# Mutating an antibody Fv against a MarR family regulator

The target is a MarR family transcriptional regulator from Streptomycetaceae.

Target sequence: MTLNQEECELLRLISLAAEPVAMSDFFHGIHPPNFPRSAAADDPDREAWVELQLGLYRASISLWKADLVRIVQPANGERPDLVEITDTGRTALA

Starting Fv, numbered sequentially along each chain: VH: EVQLVQSGAEVKKPGESLKISCKGSGYGSTSYSVGWVRQMPGKGLEWMGFIGPGNGNTNYAPSFQGQVTISADKSISTAYLQWSSLKASDTAMYYCARIFILGFKVIIFSWGQGTLVTVSS VL: DIQMTQSPSSLSASVGDRVTITCRASQSISKYLAWYQQKPGKAPKLLIYAASNLDSGVPSRFSGSGSGTDFTLTISSLQPEDFATYYCQQTFEIPSTFGQGTKVEIK

Predicted starting complex, target first:
Amino acid sequence: MTLNQEECELLRLISLAAEPVAMSDFFHGIHPPNFPRSAAADDPDREAWVELQLGLYRASISLWKADLVRIVQPANGERPDLVEITDTGRTALA
Amino acid sequence: EVQLVQSGAEVKKPGESLKISCKGSGYGSTSYSVGWVRQMPGKGLEWMGFIGPGNGNTNYAPSFQGQVTISADKSISTAYLQWSSLKASDTAMYYCARIFILGFKVIIFSWGQGTLVTVSS
Amino acid sequence: DIQMTQSPSSLSASVGDRVTITCRASQSISKYLAWYQQKPGKAPKLLIYAASNLDSGVPSRFSGSGSGTDFTLTISSLQPEDFATYYCQQTFEIPSTFGQGTKVEIK
Repeated sequence: MTLNQEECELLRLISLAAEPVAMSDFFHGIHPPNFPRSAAADDPDREAWVELQLGLYRASISLWKADLVRIVQPANGERPDLVEITDTGRTALA
Repeated sequence: EVQLVQSGAEVKKPGESLKISCKGSGYGSTSYSVGWVRQMPGKGLEWMGFIGPGNGNTNYAPSFQGQVTISADKSISTAYLQWSSLKASDTAMYYCARIFILGFKVIIFSWGQGTLVTVSS
Repeated sequence: DIQMTQSPSSLSASVGDRVTITCRASQSISKYLAWYQQKPGKAPKLLIYAASNLDSGVPSRFSGSGSGTDFTLTISSLQPEDFATYYCQQTFEIPSTFGQGTKVEIK
């Protein structure tokens, strides 16, 4: 199993969490905005950042599809599913 | 892989109750949310709602709130869809699906084979 | 709720044809859109997620594009096994919603 950079970083952060986490909570930390708050919707840096967020969305799906993470607390209308790393996920990081 | 196996076809009369099942098997079979989708004869797909892993929280699409009950039994990796009083308009194929909720985004990932429910006099 | 409208409702095509199917959302959904294939008597099968990402095992003749409100599924060279009904689904918010479907028939 070969993880891309975003999958690996996301899985690593999940593995270090003391409690189950929402994967989406890491997205801004991994790819912070690099444009002013006043930037127009069509600003090139904002658009590039949106694509990076979509990249993390795809990486999250990939980790879950591969059973590298598992849901331990389901979404409750106020938060997304909370996950933890699986034994397979730990092996993939090694 | 998680595989979803649904209970068999049902032929019922209006006013009768019904509970159909969706059993997960394979690796990670207790670690995903289950969504339900209705497909009326000759029609498209309609999202009904979901339940989180085990006996987790449910969420219903507005048009299905109060019309059906979604439930689960974690000990046997099984989700349920239940009617207290069937109507002829409940005649449809019902699919369960493995789903994941990420930042309130929903992905339907793999589907059960479907359960045909026929409600007629 | 976000409404999803597909066009056309049906089309007839021959093996080898390039087929395009469109899906329009009633409001922006960024790229949070999935495409499914359903053959008669079978459950739907995921083809594409995040507008353009092929699910594993899906043939490369399938492609998706679009962002915002307008999305396209393309089959570059239609094969006999591709005659089916195709559905789009917005995955942007709960409740999720599907397009009404596009039936691809043999000419």

All structures here are predicted, and every binding outcome is computed from them rather than measured.

## Heavy Ser31→Asn

Heavy Ser31, in CDR-H1, grazes target Trp64 and Ile71. With asparagine there, computed binding is essentially unchanged, so the starting design remains the parent sequence. The longer side chain hydrogen-bonds to the Ile71 backbone, but this brings no clear gain.

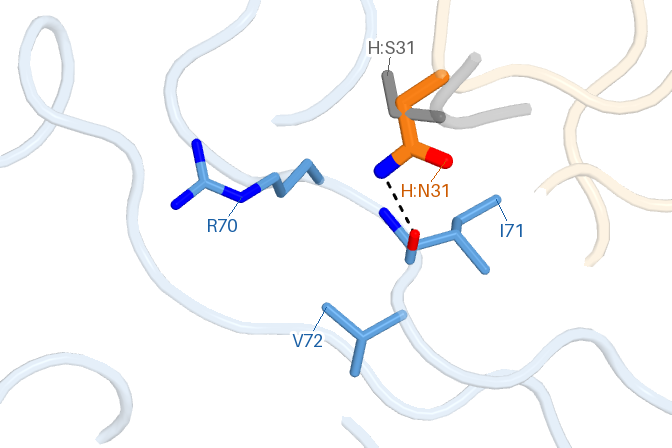
Heavy Ser31→Asn near target Arg70, Ile71 and Val72, with the old side chain gray, the new one orange and the target blue. The close-ups each come from a single predicted structure, whose polar contacts are dashed; the text follows the consensus of the predictions, so the two can differ.

## Heavy Tyr27→Leu

Heavy Tyr27, also in CDR-H1, makes no lasting contact with the target. The leucine variant scores below the parent sequence and is dropped. Its placement on the target is uncertain; perhaps the aromatic ring supports the loop's shape.

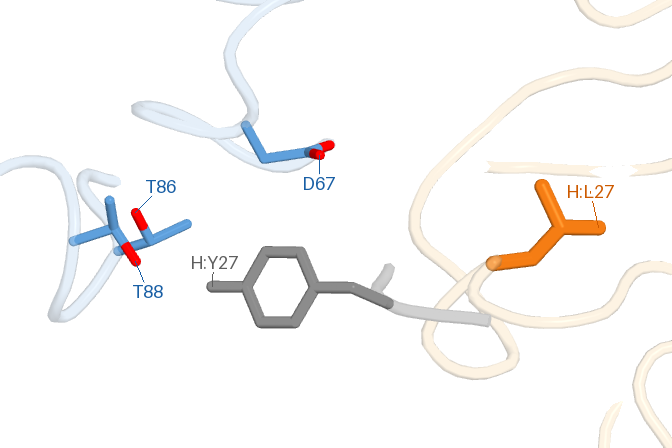
Heavy Tyr27→Leu, overlaid on the earlier pose, with target Asp67, Thr86 and Thr88.

## Heavy Phe109→Ile

In CDR-H3, heavy Phe109 rests against Trp64 and Lys65 on a target helix. Computed binding goes up with isoleucine, and this variant becomes the parent sequence. Ile109 keeps both partners, while heavy Phe50 gains target Ala75 and heavy Ile107 loses target Tyr57. A smaller hydrophobic side chain may let the Fv settle more comfortably.

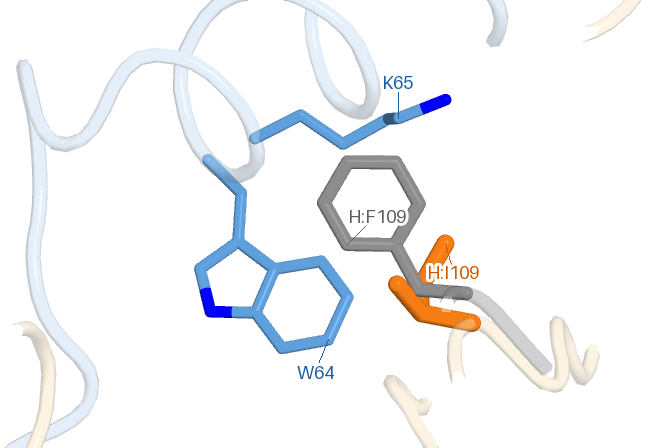
Heavy Phe109→Ile beside target Trp64 and Lys65.

## Heavy Ser31→Asn alongside Ile109

Heavy Ser31 now only brushes target Ile71. This time computed binding goes down with asparagine, and the serine stays. Asn31 skims Ile71 and Val72 without the earlier hydrogen bond. Heavy Ile107 regains target Tyr57, but heavy Phe50 loses Ala75. The mutation's effect evidently depends on its surroundings.

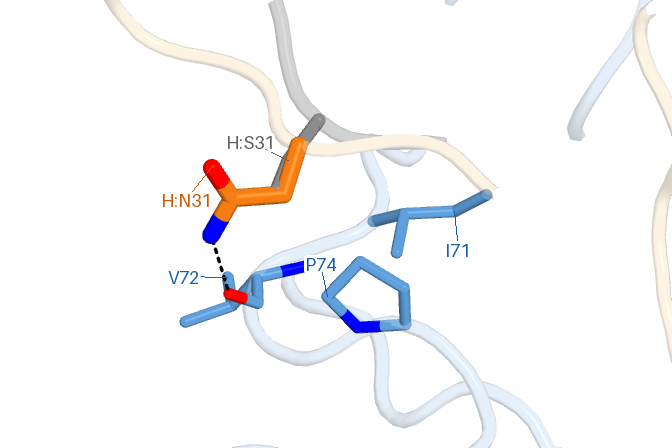
Heavy Ser31→Asn near target Ile71, Val72 and Pro74.

## Heavy Ser29→Leu

Heavy Ser29, in CDR-H1, lies just within reach of target Asp67. Leucine scores below the parent sequence and is not kept. It finds no stable partner on the target, and the contacts offer little explanation.

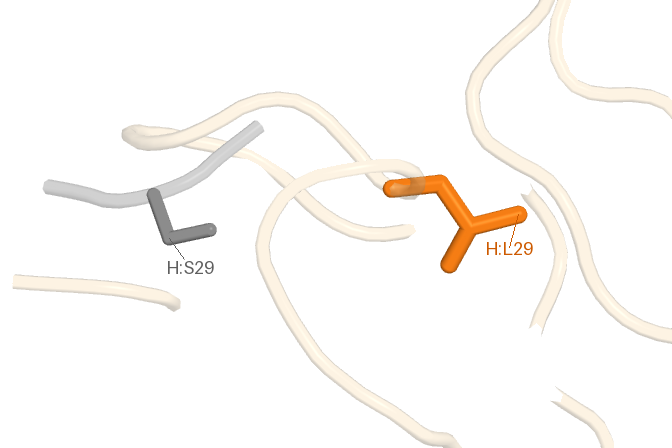
Heavy Ser29→Leu, with the old binder overlaid on the new pose and no target residue close enough to draw.

## Heavy Phe50→Thr

Heavy Phe50, in CDR-H2, lies against Ala75 in a target loop. Threonine sends computed binding down, so phenylalanine stays. Thr50 has no persistent target contact, probably because it is too short to span the gap the ring fills.

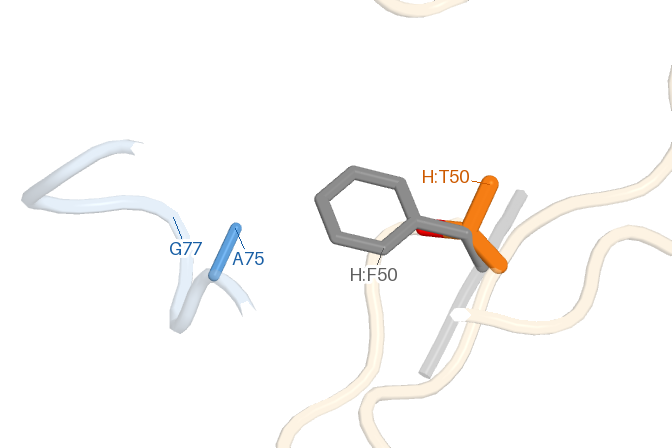
Heavy Phe50→Thr with target Ala75 and Gly77.

## Heavy Ser31→Thr and Phe50→Leu, light Lys31→Pro and Ala50→Ile

Heavy Ser31 grazes target Ile71, and heavy Phe50 covers Ala75. Light Lys31 forms a salt bridge with target Glu51 and touches Leu54, while light Ala50 sits against Tyr57 and Arg58.

The variant scores far below the parent sequence and is discarded. No reliable pose emerges. Proline cannot keep the salt bridge, and isoleucine may crowd the target helix, but no single mutation can be blamed.

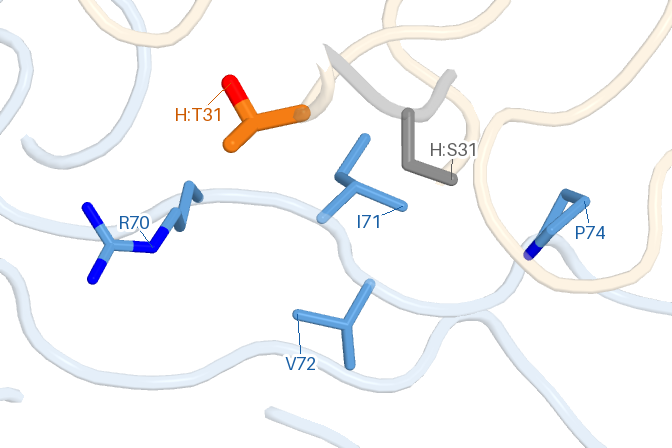
Heavy Ser31→Thr near target Arg70, Ile71, Val72 and Pro74.

## Heavy Ser31→Asn, Phe100→Leu, Ile101→Val and Phe104→Ser

Heavy Ser31 still brushes target Ile71. In CDR-H3, Phe100 contacts target Met23, Trp64, Ile71, Asp81 and Val83. Heavy Ile101 touches Ala75 and hydrogen-bonds through its backbone to Asp81, and heavy Phe104 lies along Glu78, Arg79 and Pro80.

Computed binding goes up, and all four mutations enter the parent sequence. Leu100 contacts Ile61, Trp64, Ile71 and Asp81; Val101 keeps its predecessor's interactions and adds Pro80. Ser104 leaves the interface, Asn31 touches only lightly, and heavy Leu102 loses target Ser24 and Phe27. Heavy Ser33 and Asn55 gain hydrogen bonds to the backbone of the target's Pro74–Ala75 stretch. A slimmer CDR-H3 may let neighboring loops approach, though the credit belongs to the set.

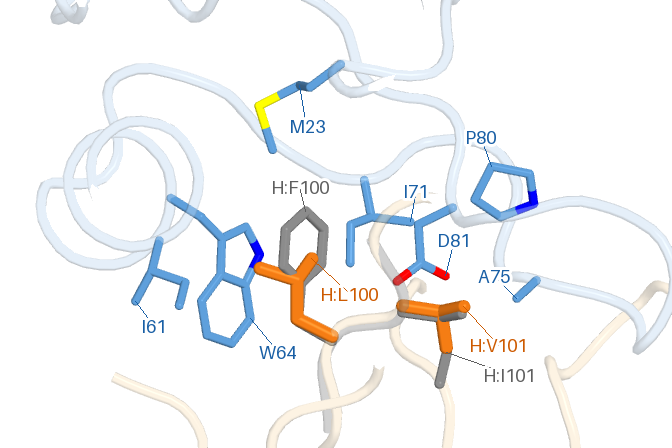
Heavy Phe100→Leu and Ile101→Val with target residues including Ile61, Trp64, Ala75, Pro80 and Asp81.

## Heavy Asn59→Lys

Heavy Asn59, in CDR-H2, makes glancing contact with target Gly77. Lysine scores above the parent sequence and is carried forward. It has no consistent target partner here, so contacts do not explain the gain. Attraction to the acidic target loop, which carries Glu78 and Asp81, is one possibility.

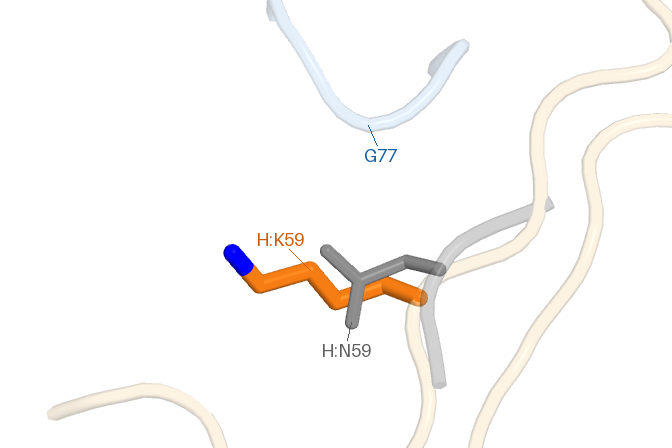
Heavy Asn59→Lys near target Gly77.

## Heavy Leu102→Lys

Heavy Leu102, in CDR-H3, nestles against target Met23, Tyr57 and Ser60. With lysine, computed binding goes down sharply, and leucine is retained. The complex cannot be modelled with confidence. Burying a charge in this largely nonpolar site would probably cost water interactions that the target cannot replace.

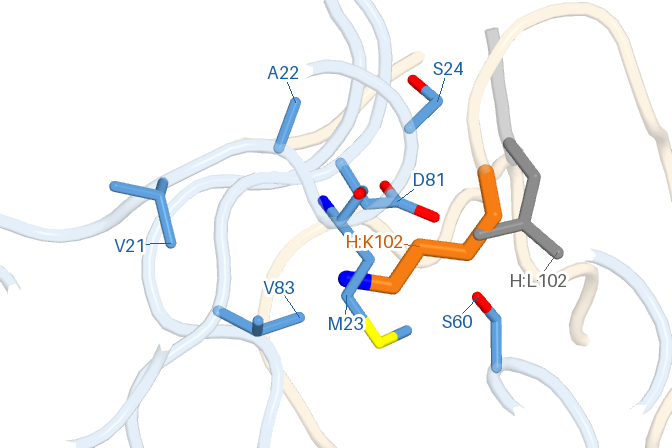
Heavy Leu102→Lys, overlaid on the earlier pose, with target residues including Met23, Ser24 and Ser60.

## Heavy Asn31→Phe and Gly103→Met, light Asp55→Thr and Thr91→Asp

Heavy Asn31 contacts target Val72, and the backbone of heavy Gly103 hydrogen-bonds to Ser24. Light Asp55 forms a salt bridge with target Lys65, and light Thr91 hydrogen-bonds to Tyr57.

This combination scores far below the parent sequence and is set aside. Phe31 only skims Ile71, Met103 trades the hydrogen bond for packing against Ser24 and Phe27, and Thr55 loses the salt bridge. Asp91 still bonds to Tyr57. Heavy Ser33, Asn55 and Asn57 also lose hydrogen bonds to the target loop. These polar losses may all contribute.

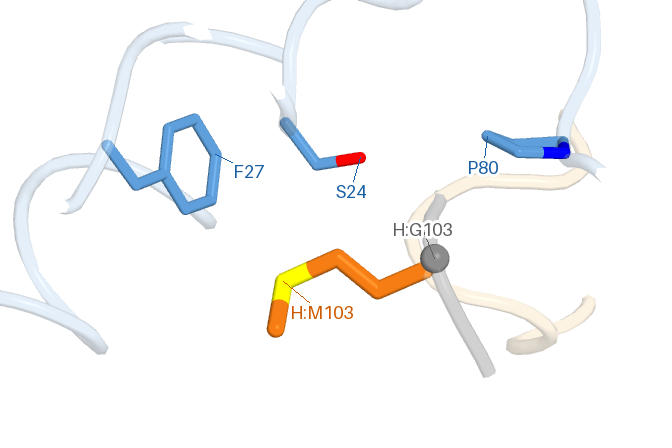
Heavy Gly103→Met with target Ser24, Phe27 and Pro80.

## Heavy Gly103→Val

Here heavy Gly103, with its backbone bond to target Ser24, changes alone. Computed binding goes down steeply, and glycine stays. Val103 only grazes Ser24 and Pro80, heavy Val101 loses Pro80, and heavy Asn57 loses its bond to the Asn76 backbone. Together with the methionine variant, this suggests the loop needs glycine's small size or backbone freedom.

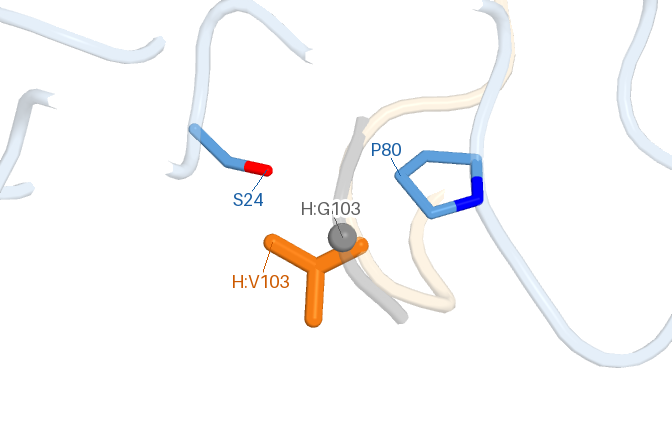
Heavy Gly103→Val near target Ser24 and Pro80.

## Light Asn53→Leu

Light Asn53, in CDR-L2, leans on target Arg58. The leucine variant scores below the parent sequence and is left behind. Leu53 still contacts Arg58, but light Ala50 no longer does. A polar amide probably suits arginine's charged tip better than a hydrocarbon of similar size.

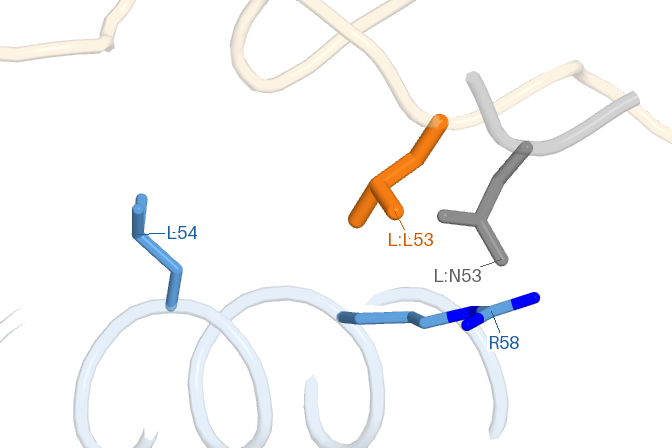
Light Asn53→Leu with target Leu54 and Arg58.

## Heavy Ser29→Phe

Heavy Ser29 has no regular target contact at this stage. Phenylalanine makes computed binding go up and joins the parent sequence.

Phe29 does not engage the target either, but heavy Asn31 now hydrogen-bonds to the Ile71 backbone, and heavy Tyr32 both packs against and bonds to Trp64. Heavy Ser33, Pro53 and Asn55 give up interactions with target Asp81 or Pro74. The ring may reshape CDR-H1. Since leucine lowered computed binding in an earlier background, hydrophobicity alone is an unlikely explanation.

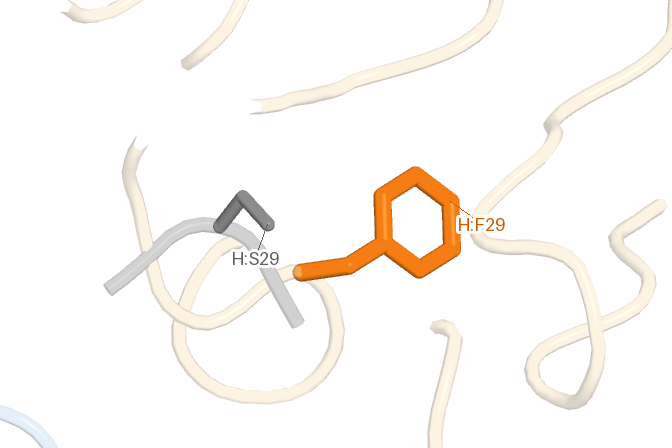
Heavy Ser29→Phe, with the old binder overlaid on the new pose and no target residue near enough to show.

## Heavy Ser33→Gly, Val101→Ala and Ile109→Leu, light Ala50→Gly

Heavy Ser33 hydrogen-bonds to the target Ala75 backbone, Val101 contacts Ala75 and Pro80 while bonding to Asp81, and Ile109 meets Trp64. Light Ala50 fits against target Tyr57 and Arg58, with a backbone bond to the arginine.

The variant scores far below the parent sequence, which stands. Gly33 loses its hydrogen bond, Ala101 keeps only the Asp81 bonds, and Leu109 still meets Trp64. Light Gly50 merely brushes Tyr57, and light Ser52 and Asn53 lose their bonds to Arg58. Trimming several side chains probably loosens the fit, though their shares are unknown.

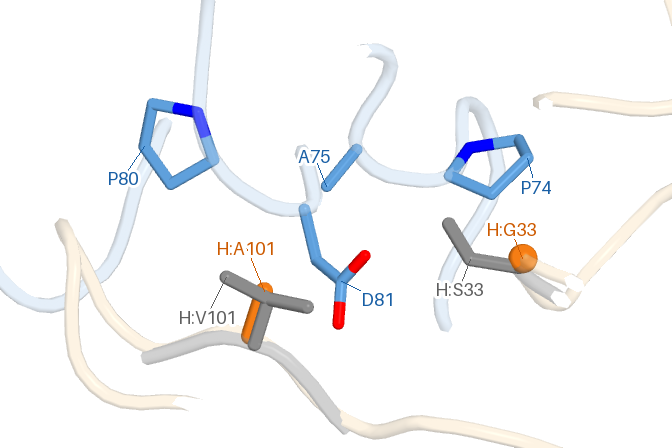
Heavy Val101→Ala and Ser33→Gly with target Pro74, Ala75, Pro80 and Asp81.

## Heavy Asn31→Phe, Arg98→Tyr and Gly103→Tyr, light Ser52→Trp

Heavy Asn31 bonds to the target Ile71 backbone, Arg98 grazes Trp64, and Gly103 lightly touches Ser24 and Pro80. Light Ser52 hydrogen-bonds to target Arg58.

Computed binding goes down a long way, and none of these mutations is kept. The predicted pose is unreliable. The aromatic rings may crowd the interface, and the result fits the other replacements of Gly103, but the cause is not isolated.

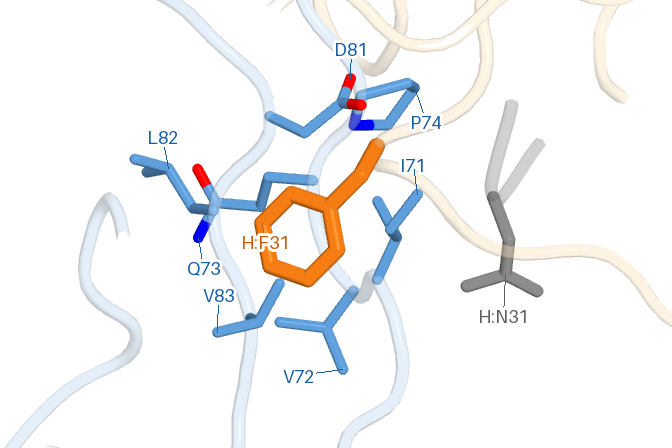
Heavy Asn31→Phe, overlaid on the earlier pose, with target residues including Ile71, Val72, Pro74 and Asp81.

## The resulting design

The best design carries heavy Ser29→Phe, Ser31→Asn, Asn59→Lys, Phe100→Leu, Ile101→Val, Phe104→Ser and Phe109→Ile, with the light chain unchanged. Its computed binding is far above that of the start, and its interface is confidently predicted.

Final sequence: VH: EVQLVQSGAEVKKPGESLKISCKGSGYGFTNYSVGWVRQMPGKGLEWMGFIGPGNGNTKYAPSFQGQVTISADKSISTAYLQWSSLKASDTAMYYCARILVLGSKVIIISWGQGTLVTVSS VL: DIQMTQSPSSLSASVGDRVTITCRASQSISKYLAWYQQKPGKAPKLLIYAASNLDSGVPSRFSGSGSGTDFTLTISSLQPEDFATYYCQQTFEIPSTFGQGTKVEIK

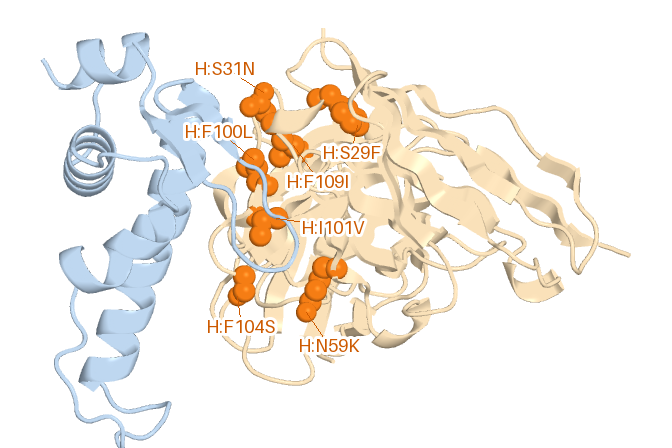
The final complex, with the target pale blue, the binder pale orange and side chains that differ from the start as orange spheres.

## What this target wants

On the target's helical face, the predictions favor medium-sized aliphatic side chains: heavy Leu102 against Tyr57, Ser60 and Ile61, and heavy Leu100 and Ile109 against Trp64. Aromatic contacts come from heavy Tyr32 and light Tyr32 and Tyr49. Charged target residues get complementary partners, with light Lys31 at Glu51, light Asp55 at Lys65, and light Ser52 and Asn53 at Arg58, beside a small light Ala50.

Along the target's strand and loop from Ile71 to Asp81, the models favor hydrogen bonds from heavy Asn31, Ser33 and the Val101 backbone, with the heavy Phe50 ring covering Ala75. Heavy Phe29 and Lys59 also raise computed binding, for less certain reasons.

The predictions argue against a charge at heavy 102, added bulk at heavy 103, shorter side chains at heavy 50 and a hydrophobic residue at light 53. They also favor keeping heavy Tyr27, even though it has no lasting hold on the target.